# Designing an antibody Fv against a Bacillaceae DUF2624 domain-containing protein

Target sequence: MNSMLKKMILNKLKQVSTEELLHYSKQYDIPVTKRQAEQITAYLRKTEFDPFSEKERMVLFKELAKMTNVETAKKANKLFKQLTKEYGIDSWFY

Starting Fv, numbered sequentially along each chain: VH: EVQLQQSGAELVKPGASVKLSCTASGFLIRRYPIHWVKQRPEQGLEWIGRIDPYDGDTKYDPKFQGKATITADTSSNSAYLQLSSLTSEDTAVYYCSRALPMGTLAYWGQGTLVTVSA VL: DIQMTQSPSSLSASLGGKVTITCKASQDIDFKLAWYQHKPGKGPRLLIHYANILHPGIPSRFSGSGSGRDYSFSISNLEPEDIATYYCLQHYSPPTFGGGTKLEIK

Predicted structure:
């Protein structure tokens, strides 16, 4: 059961649309331009990664910083950690 | 600490209106939708609707369209439920709740009893 | 509108025992099913969401399972504090609740 939910999380990450990403960036005050959102979604779609691996996730946030900036990547990483705790799934990642 | 504090019990007459409040602490309401849920005596739970306080977008169960109006005030970190044209069917406990982002109702207020009596 | 059929409407069990409650959705809800405990005078308490994920702070004697349209919820090692009404809620679309299950302990 957890393996199916983990696949759903990965699938959602790889399929997030530019429009969704822009919506959430405004909602959580994590500024991303339209061009940056297009770069991020393209990267997620074509890159093979394991979001449950802390090492591979650090690479994802490092690439996010390159596509945007360090402050945006730090905010995204902090939000990710907060959300995993609120959902009760932080042990899947950390 | 995430908390939702609701206003006190209301005793109101048929035909009147009432406005219930729900004040958040431990989070900013503009980042989370606020939902309202009704429970009549000896009855189950019914979803009324929700507001996204970021842009003011609302959605209601069709049963409550025209009966309920949900608003929010981000400066006071509060959400409100207004009930109009009250009848005995509106006598219930009303709960506010905060959802997890893209998730379910995780945090709940203590409830407000509304009694509609002649 | 997604309808949730919860059963049984009430049940009685002994301390230390186990109970199981079911919910059936009118359509596939893709694991987006939550379970709540509700006691008089308090707001509902989220126990489980996404069918089987415990909310932070919820004891592991609460569990959930299911997929598609069919979901179940169990409480093991029943304690006196478990006397409550339990509800399922689908969170796939605008939320709808099951009718509730009143649990009594003899």

All structures and binding effects described here are computed predictions, not measurements.

## The heavy-chain loops

Q: Is predicted binding enhanced by the heavy-chain R30H/P101T variant?

A: No, it is greatly diminished, so the starting design remains the parent sequence, the best so far. Heavy-chain R30 has no stable contact, but P101 rests against target Y28 and L83, and its backbone hydrogen-bonds to target Y87. The variant cannot be placed reliably, so disruption of that patch is only a plausible cause.

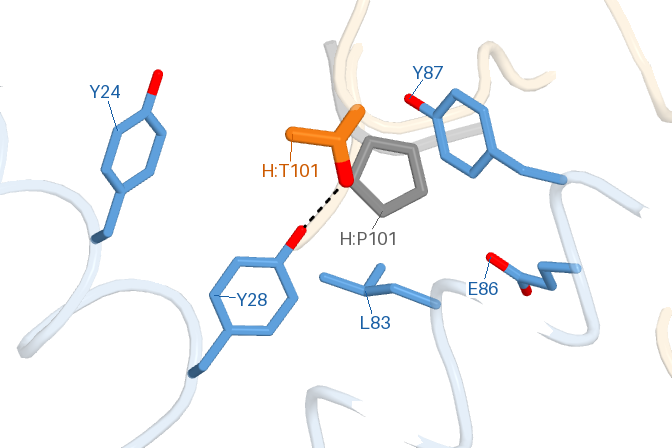
Heavy-chain P101T, with the old side chain gray, the new one orange, and target Y24, Y28, L83, E86 and Y87 blue. These views use one predicted model apiece and draw its polar contacts as dashes; the text goes by what most predictions agree on, which may be fewer bonds.

Q: How does heavy-chain Y54H/M102E/Y107W affect modelled binding?

A: Unfavourably: modelled binding suffers, and the parent sequence stays. In the parent, heavy-chain Y54 lies against target K26, M102 meets target Y24, and Y107 grazes target E86. No dependable complex emerges for the variant, and no single mutation can be blamed.

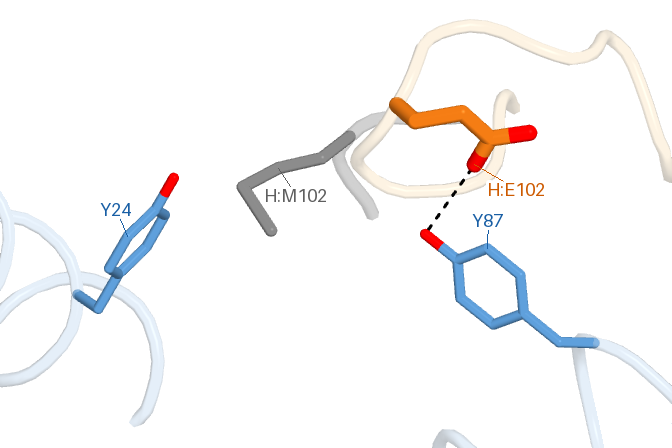
Heavy-chain M102E beside target Y24 and Y87.

Q: What does heavy-chain Y54N/L100P/P101L do to predicted affinity?

A: Predicted affinity decreases sharply, and the variant is dropped. It alters the contact with target K26 and both CDR-H3 residues that cover target Y28, L83, E86 and Y87. Shifting a proline by one position may reshape the loop, although the variant's binding geometry is too uncertain to tell.

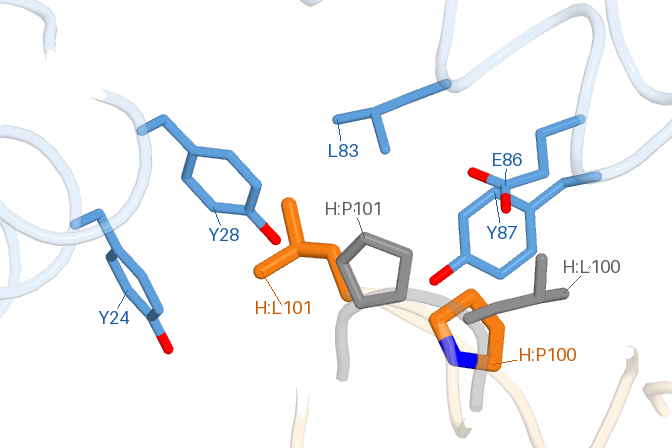
Heavy-chain L100P/P101L with target Y24, Y28, L83, E86 and Y87.

## CDR-H3 and the surrounding loops of both chains

Q: Is heavy-chain L100I with light-chain F31V expected to bind worse than the parent sequence?

A: No, it is expected to bind better and becomes the parent. Heavy-chain I100 keeps leucine's contacts with target E86 and Y87. Light-chain F31 lies across target M1, L5 and M8, whereas V31 meets target M4. Light-chain K32 now reaches target M8 and heavy-chain R30 bonds to the target Q27 backbone, though some packing elsewhere is lost. The smaller valine may let the Fv settle differently, but its effect is not isolated.

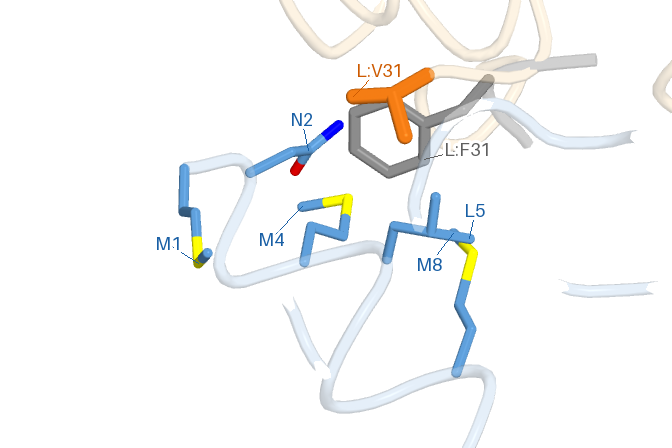
Light-chain F31V with target M1, M4, L5 and M8.

Q: Does heavy-chain Y32F/M102E enhance predicted binding?

A: No, predicted binding is diminished, and neither mutation is kept. Heavy-chain position 32 remains peripheral, while position 102 trades a backbone hydrogen bond to target Y87 for packing and a hydrogen bond with target Y24. Heavy-chain R30 and Y54 each lose a contact with target Q27, which may help outweigh that gain.

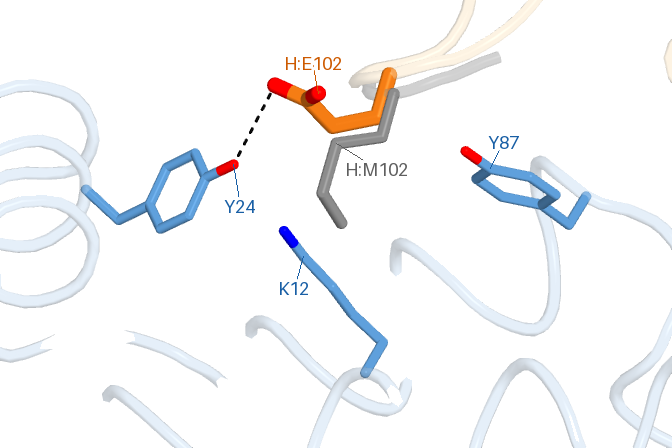
Heavy-chain M102E with target K12, Y24 and Y87.

Q: How does heavy-chain Y32F/P101F with light-chain N52D affect modelled binding?

A: Favourably: modelled binding improves, and all three mutations carry forward. Heavy-chain F101 preserves proline's contacts with target L83 and Y87 and adds target Y24 and Y28, suggesting that a large ring suits this aromatic patch. Light-chain D52 hydrogen-bonds to target N2, which asparagine only brushes, and heavy-chain F32 stays peripheral. The gain belongs to the combination.

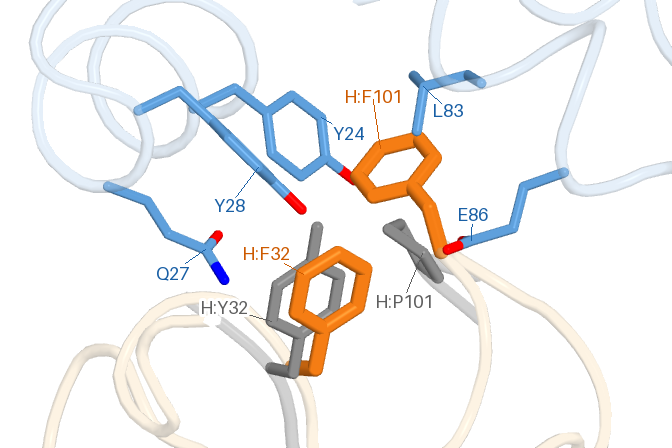
Heavy-chain Y32F/P101F with target Y24, Q27, Y28, L83 and E86.

Q: What is the effect of heavy-chain Y54Q/I100S/G103A on computed affinity?

A: Computed affinity falls steeply, so the parent sequence stands. Heavy-chain Y54 spans target H23, K26 and Q27, I100 covers target E86 and Y87, and G103 just reaches target Y87. Glutamine and serine probably sacrifice useful packing, and alanine may crowd the loop, but there is no trustworthy model of the new contacts.

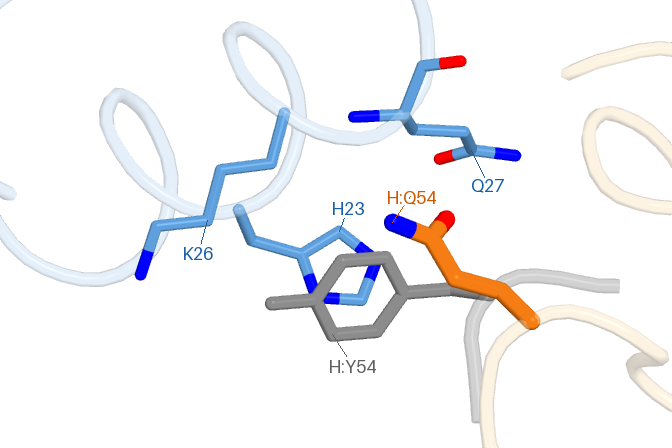
Heavy-chain Y54Q, overlaid on the parent's pose, with target H23, K26 and Q27.

Q: Is heavy-chain M102E with light-chain D30G predicted to bind worse than the parent sequence?

A: Yes, its prediction is worse, and it is set aside. Heavy-chain E102 gains a hydrogen bond to target Y24 but gives up methionine's packing against target K12. Light-chain G30 lacks the side chain that D30 lays against target M8. Heavy-chain F101 also loses its backbone bond to target Y87, so several losses may contribute.

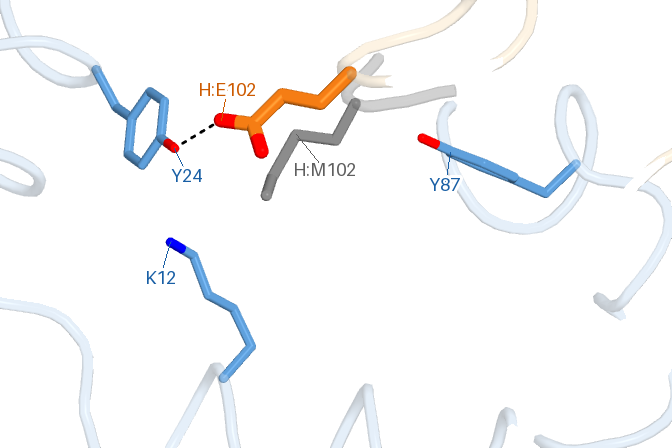
Heavy-chain M102E near target K12, Y24 and Y87.

Q: Is predicted binding enhanced by heavy-chain I100L/M102E?

A: Yes, predicted binding is enhanced, giving a new parent sequence. The restored heavy-chain L100 still covers target E86 and Y87. Heavy-chain E102 exchanges packing against target K12 for a hydrogen bond to target Y24, keeping its backbone bond to target Y87. Heavy-chain R31 and light-chain H55 add bonds to the target backbone at Q27 and E86, respectively. Since M102E also appears in poorer variants, its value seems to depend on the accompanying residues.

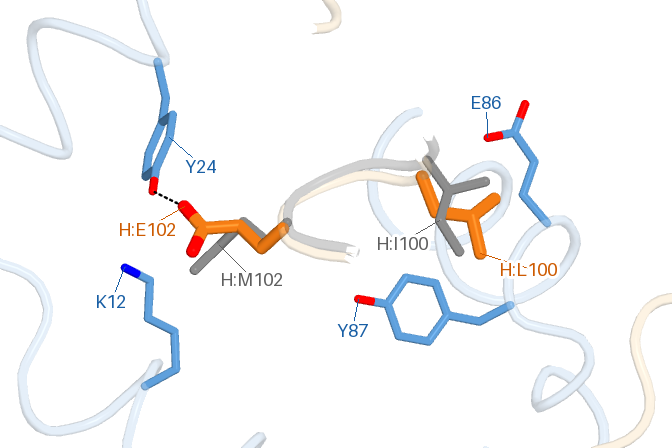
Heavy-chain I100L/M102E with target K12, Y24, E86 and Y87.

Q: How does heavy-chain F32Y/F101P with light-chain V31F affect modelled binding?

A: Very unfavourably: modelled binding suffers badly, and these reversions are discarded. They remove the heavy-chain F101 ring from target Y24, Y28 and L83 and add bulk where light-chain V31 meets target M4. Either could matter, but the variant finds no convincing orientation on the target.

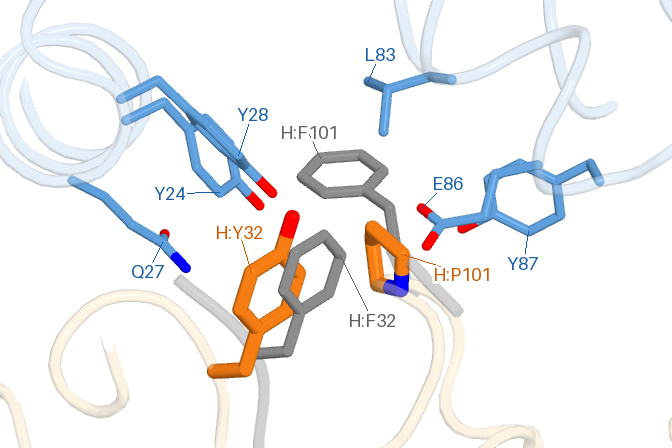
Heavy-chain F32Y/F101P with target Y24, Q27, Y28, L83 and Y87.

## The light-chain loops and their heavy-chain partners

Q: What does heavy-chain F32Y/Y54G with light-chain I53W do to predicted affinity?

A: Predicted affinity decreases greatly, leaving the parent sequence unchanged. Heavy-chain F32 is only marginally engaged, but Y54G removes the ring spanning target H23, K26 and Q27. Light-chain I53 sits against target W92, where tryptophan may be too bulky. Both explanations are tentative, because the variant's placement is unresolved.

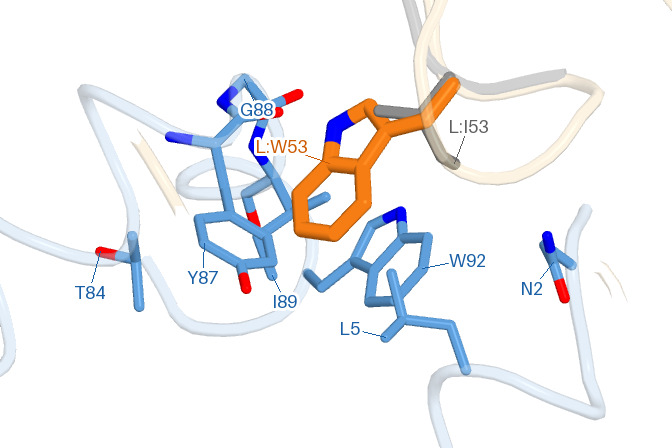
Light-chain I53W, overlaid on the parent's pose, with target L5, Y87, I89 and W92.

Q: Is light-chain D30A/D52W expected to bind worse than the parent sequence?

A: Yes, it is expected to be far worse and is not retained. Both aspartates make only glancing contacts. Light-chain A30 stays marginal, while W52 spreads over target M1, M4 and L5. However, light-chain V31 shifts from target M4 to M8, and heavy-chain R31 loses hydrogen bonds to target Q27 and Y28. The large ring may gain local packing at the expense of the overall fit.

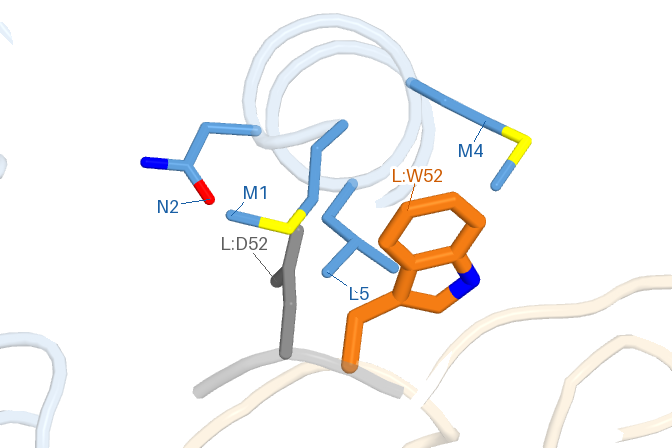
Light-chain D52W with target M1, N2, M4 and L5.

Q: Does heavy-chain R30S with light-chain D30N/D52E enhance predicted binding?

A: No, predicted binding is much diminished, and the parent sequence stays. Heavy-chain R30 forms a salt bridge with target D29 and a backbone hydrogen bond to target Q27; serine holds neither. Light-chain E52 engages target M1 and N2 more closely than aspartate, and light-chain N30 remains marginal. Losing the arginine is a likely cost, though it is not tested alone.

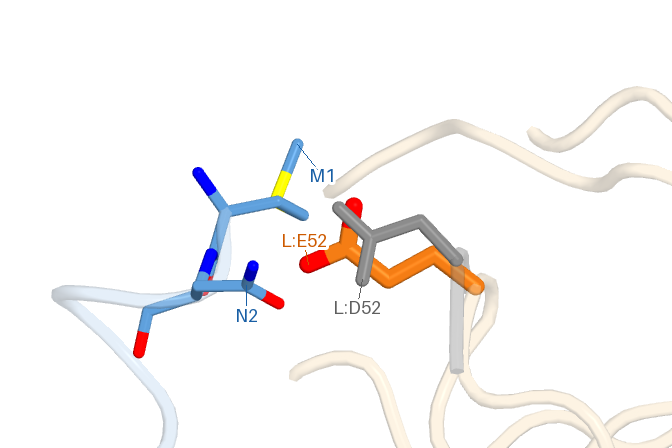
Light-chain D52E with target M1 and N2.

Q: How does heavy-chain E102F with light-chain V31F affect modelled binding?

A: Unfavourably: modelled binding suffers severely, and neither mutation is kept. Heavy-chain F102 gains packing against target M8, I9, K12 and Y87 but cannot make glutamate's hydrogen bond to target Y24. Light-chain F31 meets target M4 as valine does, and light-chain H55 loses its bond to the target E86 backbone. Extra hydrophobic contact apparently fails to offset the lost bonds or added bulk.

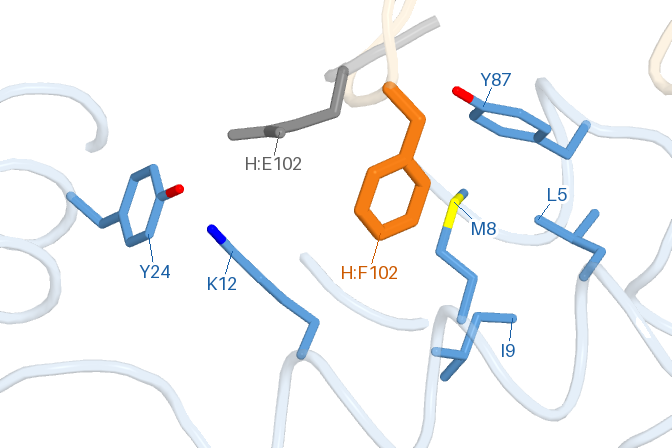
Heavy-chain E102F with target M8, I9, K12, Y24 and Y87.

## The base of CDR-H3 and nearby loops

Q: What is the effect of heavy-chain A99S/Y107F with light-chain L54H on computed affinity?

A: Computed affinity increases, and this variant becomes the parent sequence. Before and after, heavy-chain position 99 has no lasting contact, heavy-chain position 107 leans on target E86, and light-chain position 54 skims target Y87 and G88. Heavy-chain E102 now approaches the like-charged target E20. These contacts do not explain the improvement.

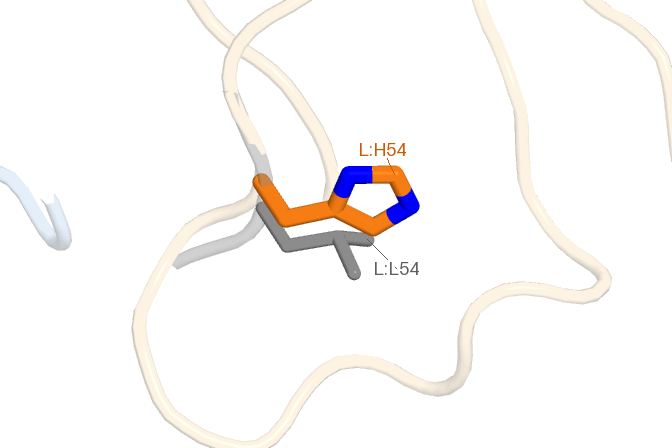
Light-chain L54H, with no target residue near enough to be drawn.

Q: Is heavy-chain F32N/F101P/F107Y predicted to bind worse than the parent sequence?

A: Yes, the prediction is far worse, and the parent is retained. Heavy-chain F32 now packs against target L83, a contact asparagine loses. Heavy-chain P101 keeps target L83 and Y87 but gives up target Y24 and Y28, while Y107 only grazes target E86. Heavy-chain R30 and R31 also lose hydrogen bonds, suggesting that the aromatic packing helps position CDR-H1.

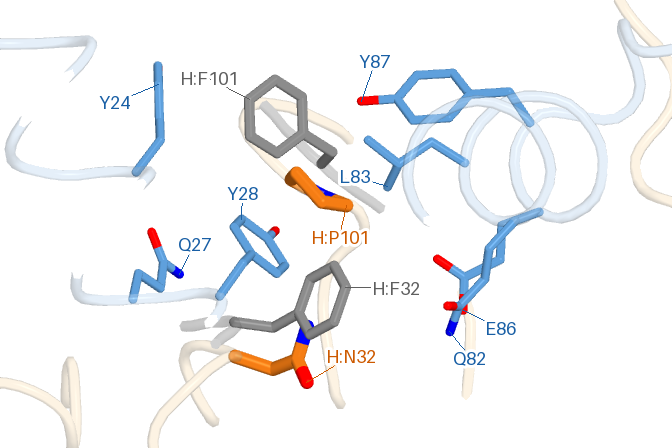
Heavy-chain F32N/F101P with target Y24, Q27, Y28, L83 and Y87.

## The whole interface

The best design overall carries heavy-chain Y32F/A99S/P101F/M102E/Y107F and light-chain F31V/N52D/L54H. It is predicted to bind far better than the start, with a confidently modelled interface.

Final sequence: VH: EVQLQQSGAELVKPGASVKLSCTASGFLIRRFPIHWVKQRPEQGLEWIGRIDPYDGDTKYDPKFQGKATITADTSSNSAYLQLSSLTSEDTAVYYCSRSLFEGTLAFWGQGTLVTVSA VL: DIQMTQSPSSLSASLGGKVTITCKASQDIDVKLAWYQHKPGKGPRLLIHYADIHHPGIPSRFSGSGSGRDYSFSISNLEPEDIATYYCLQHYSPPTFGGGTKLEIK

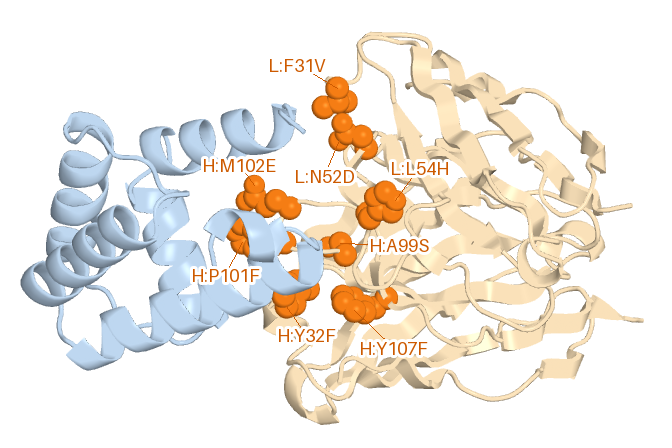
The final complex, with the target pale blue, the binder pale orange, and side chains that differ from the start as orange spheres.

At the centre, the predictions favour hydrophobic packing: heavy-chain F101 against target Y24, Y28 and L83, heavy-chain F32 beside target L83, and leucine or isoleucine at heavy-chain position 100 over target E86 and Y87. Heavy-chain E102 hydrogen-bonds to target Y24 and pairs with target K12 in the final model, although glutamate accompanies a gain only in combination with heavy-chain I100L.

Around this centre, they favour positive charges facing the target's acids: heavy-chain R30 and R31 at target D29, and heavy-chain R98 at target E86. Heavy-chain Y54 supplies a ring across target H23, K26 and Q27. Modest aliphatic side chains suit the light-chain edge, with V31 on target M4 and I53 on target W92, while light-chain H49 and Y50 flank target Y87.

The predictions argue against returning heavy-chain position 101 to proline, placing proline or serine at heavy-chain position 100, replacing heavy-chain R30 or Y54, and putting large rings at heavy-chain position 102 or light-chain positions 31, 52 and 53. Each warning comes from mutations made in combination. Together they suggest avoiding extra local packing when it costs hydrogen bonds elsewhere in the interface.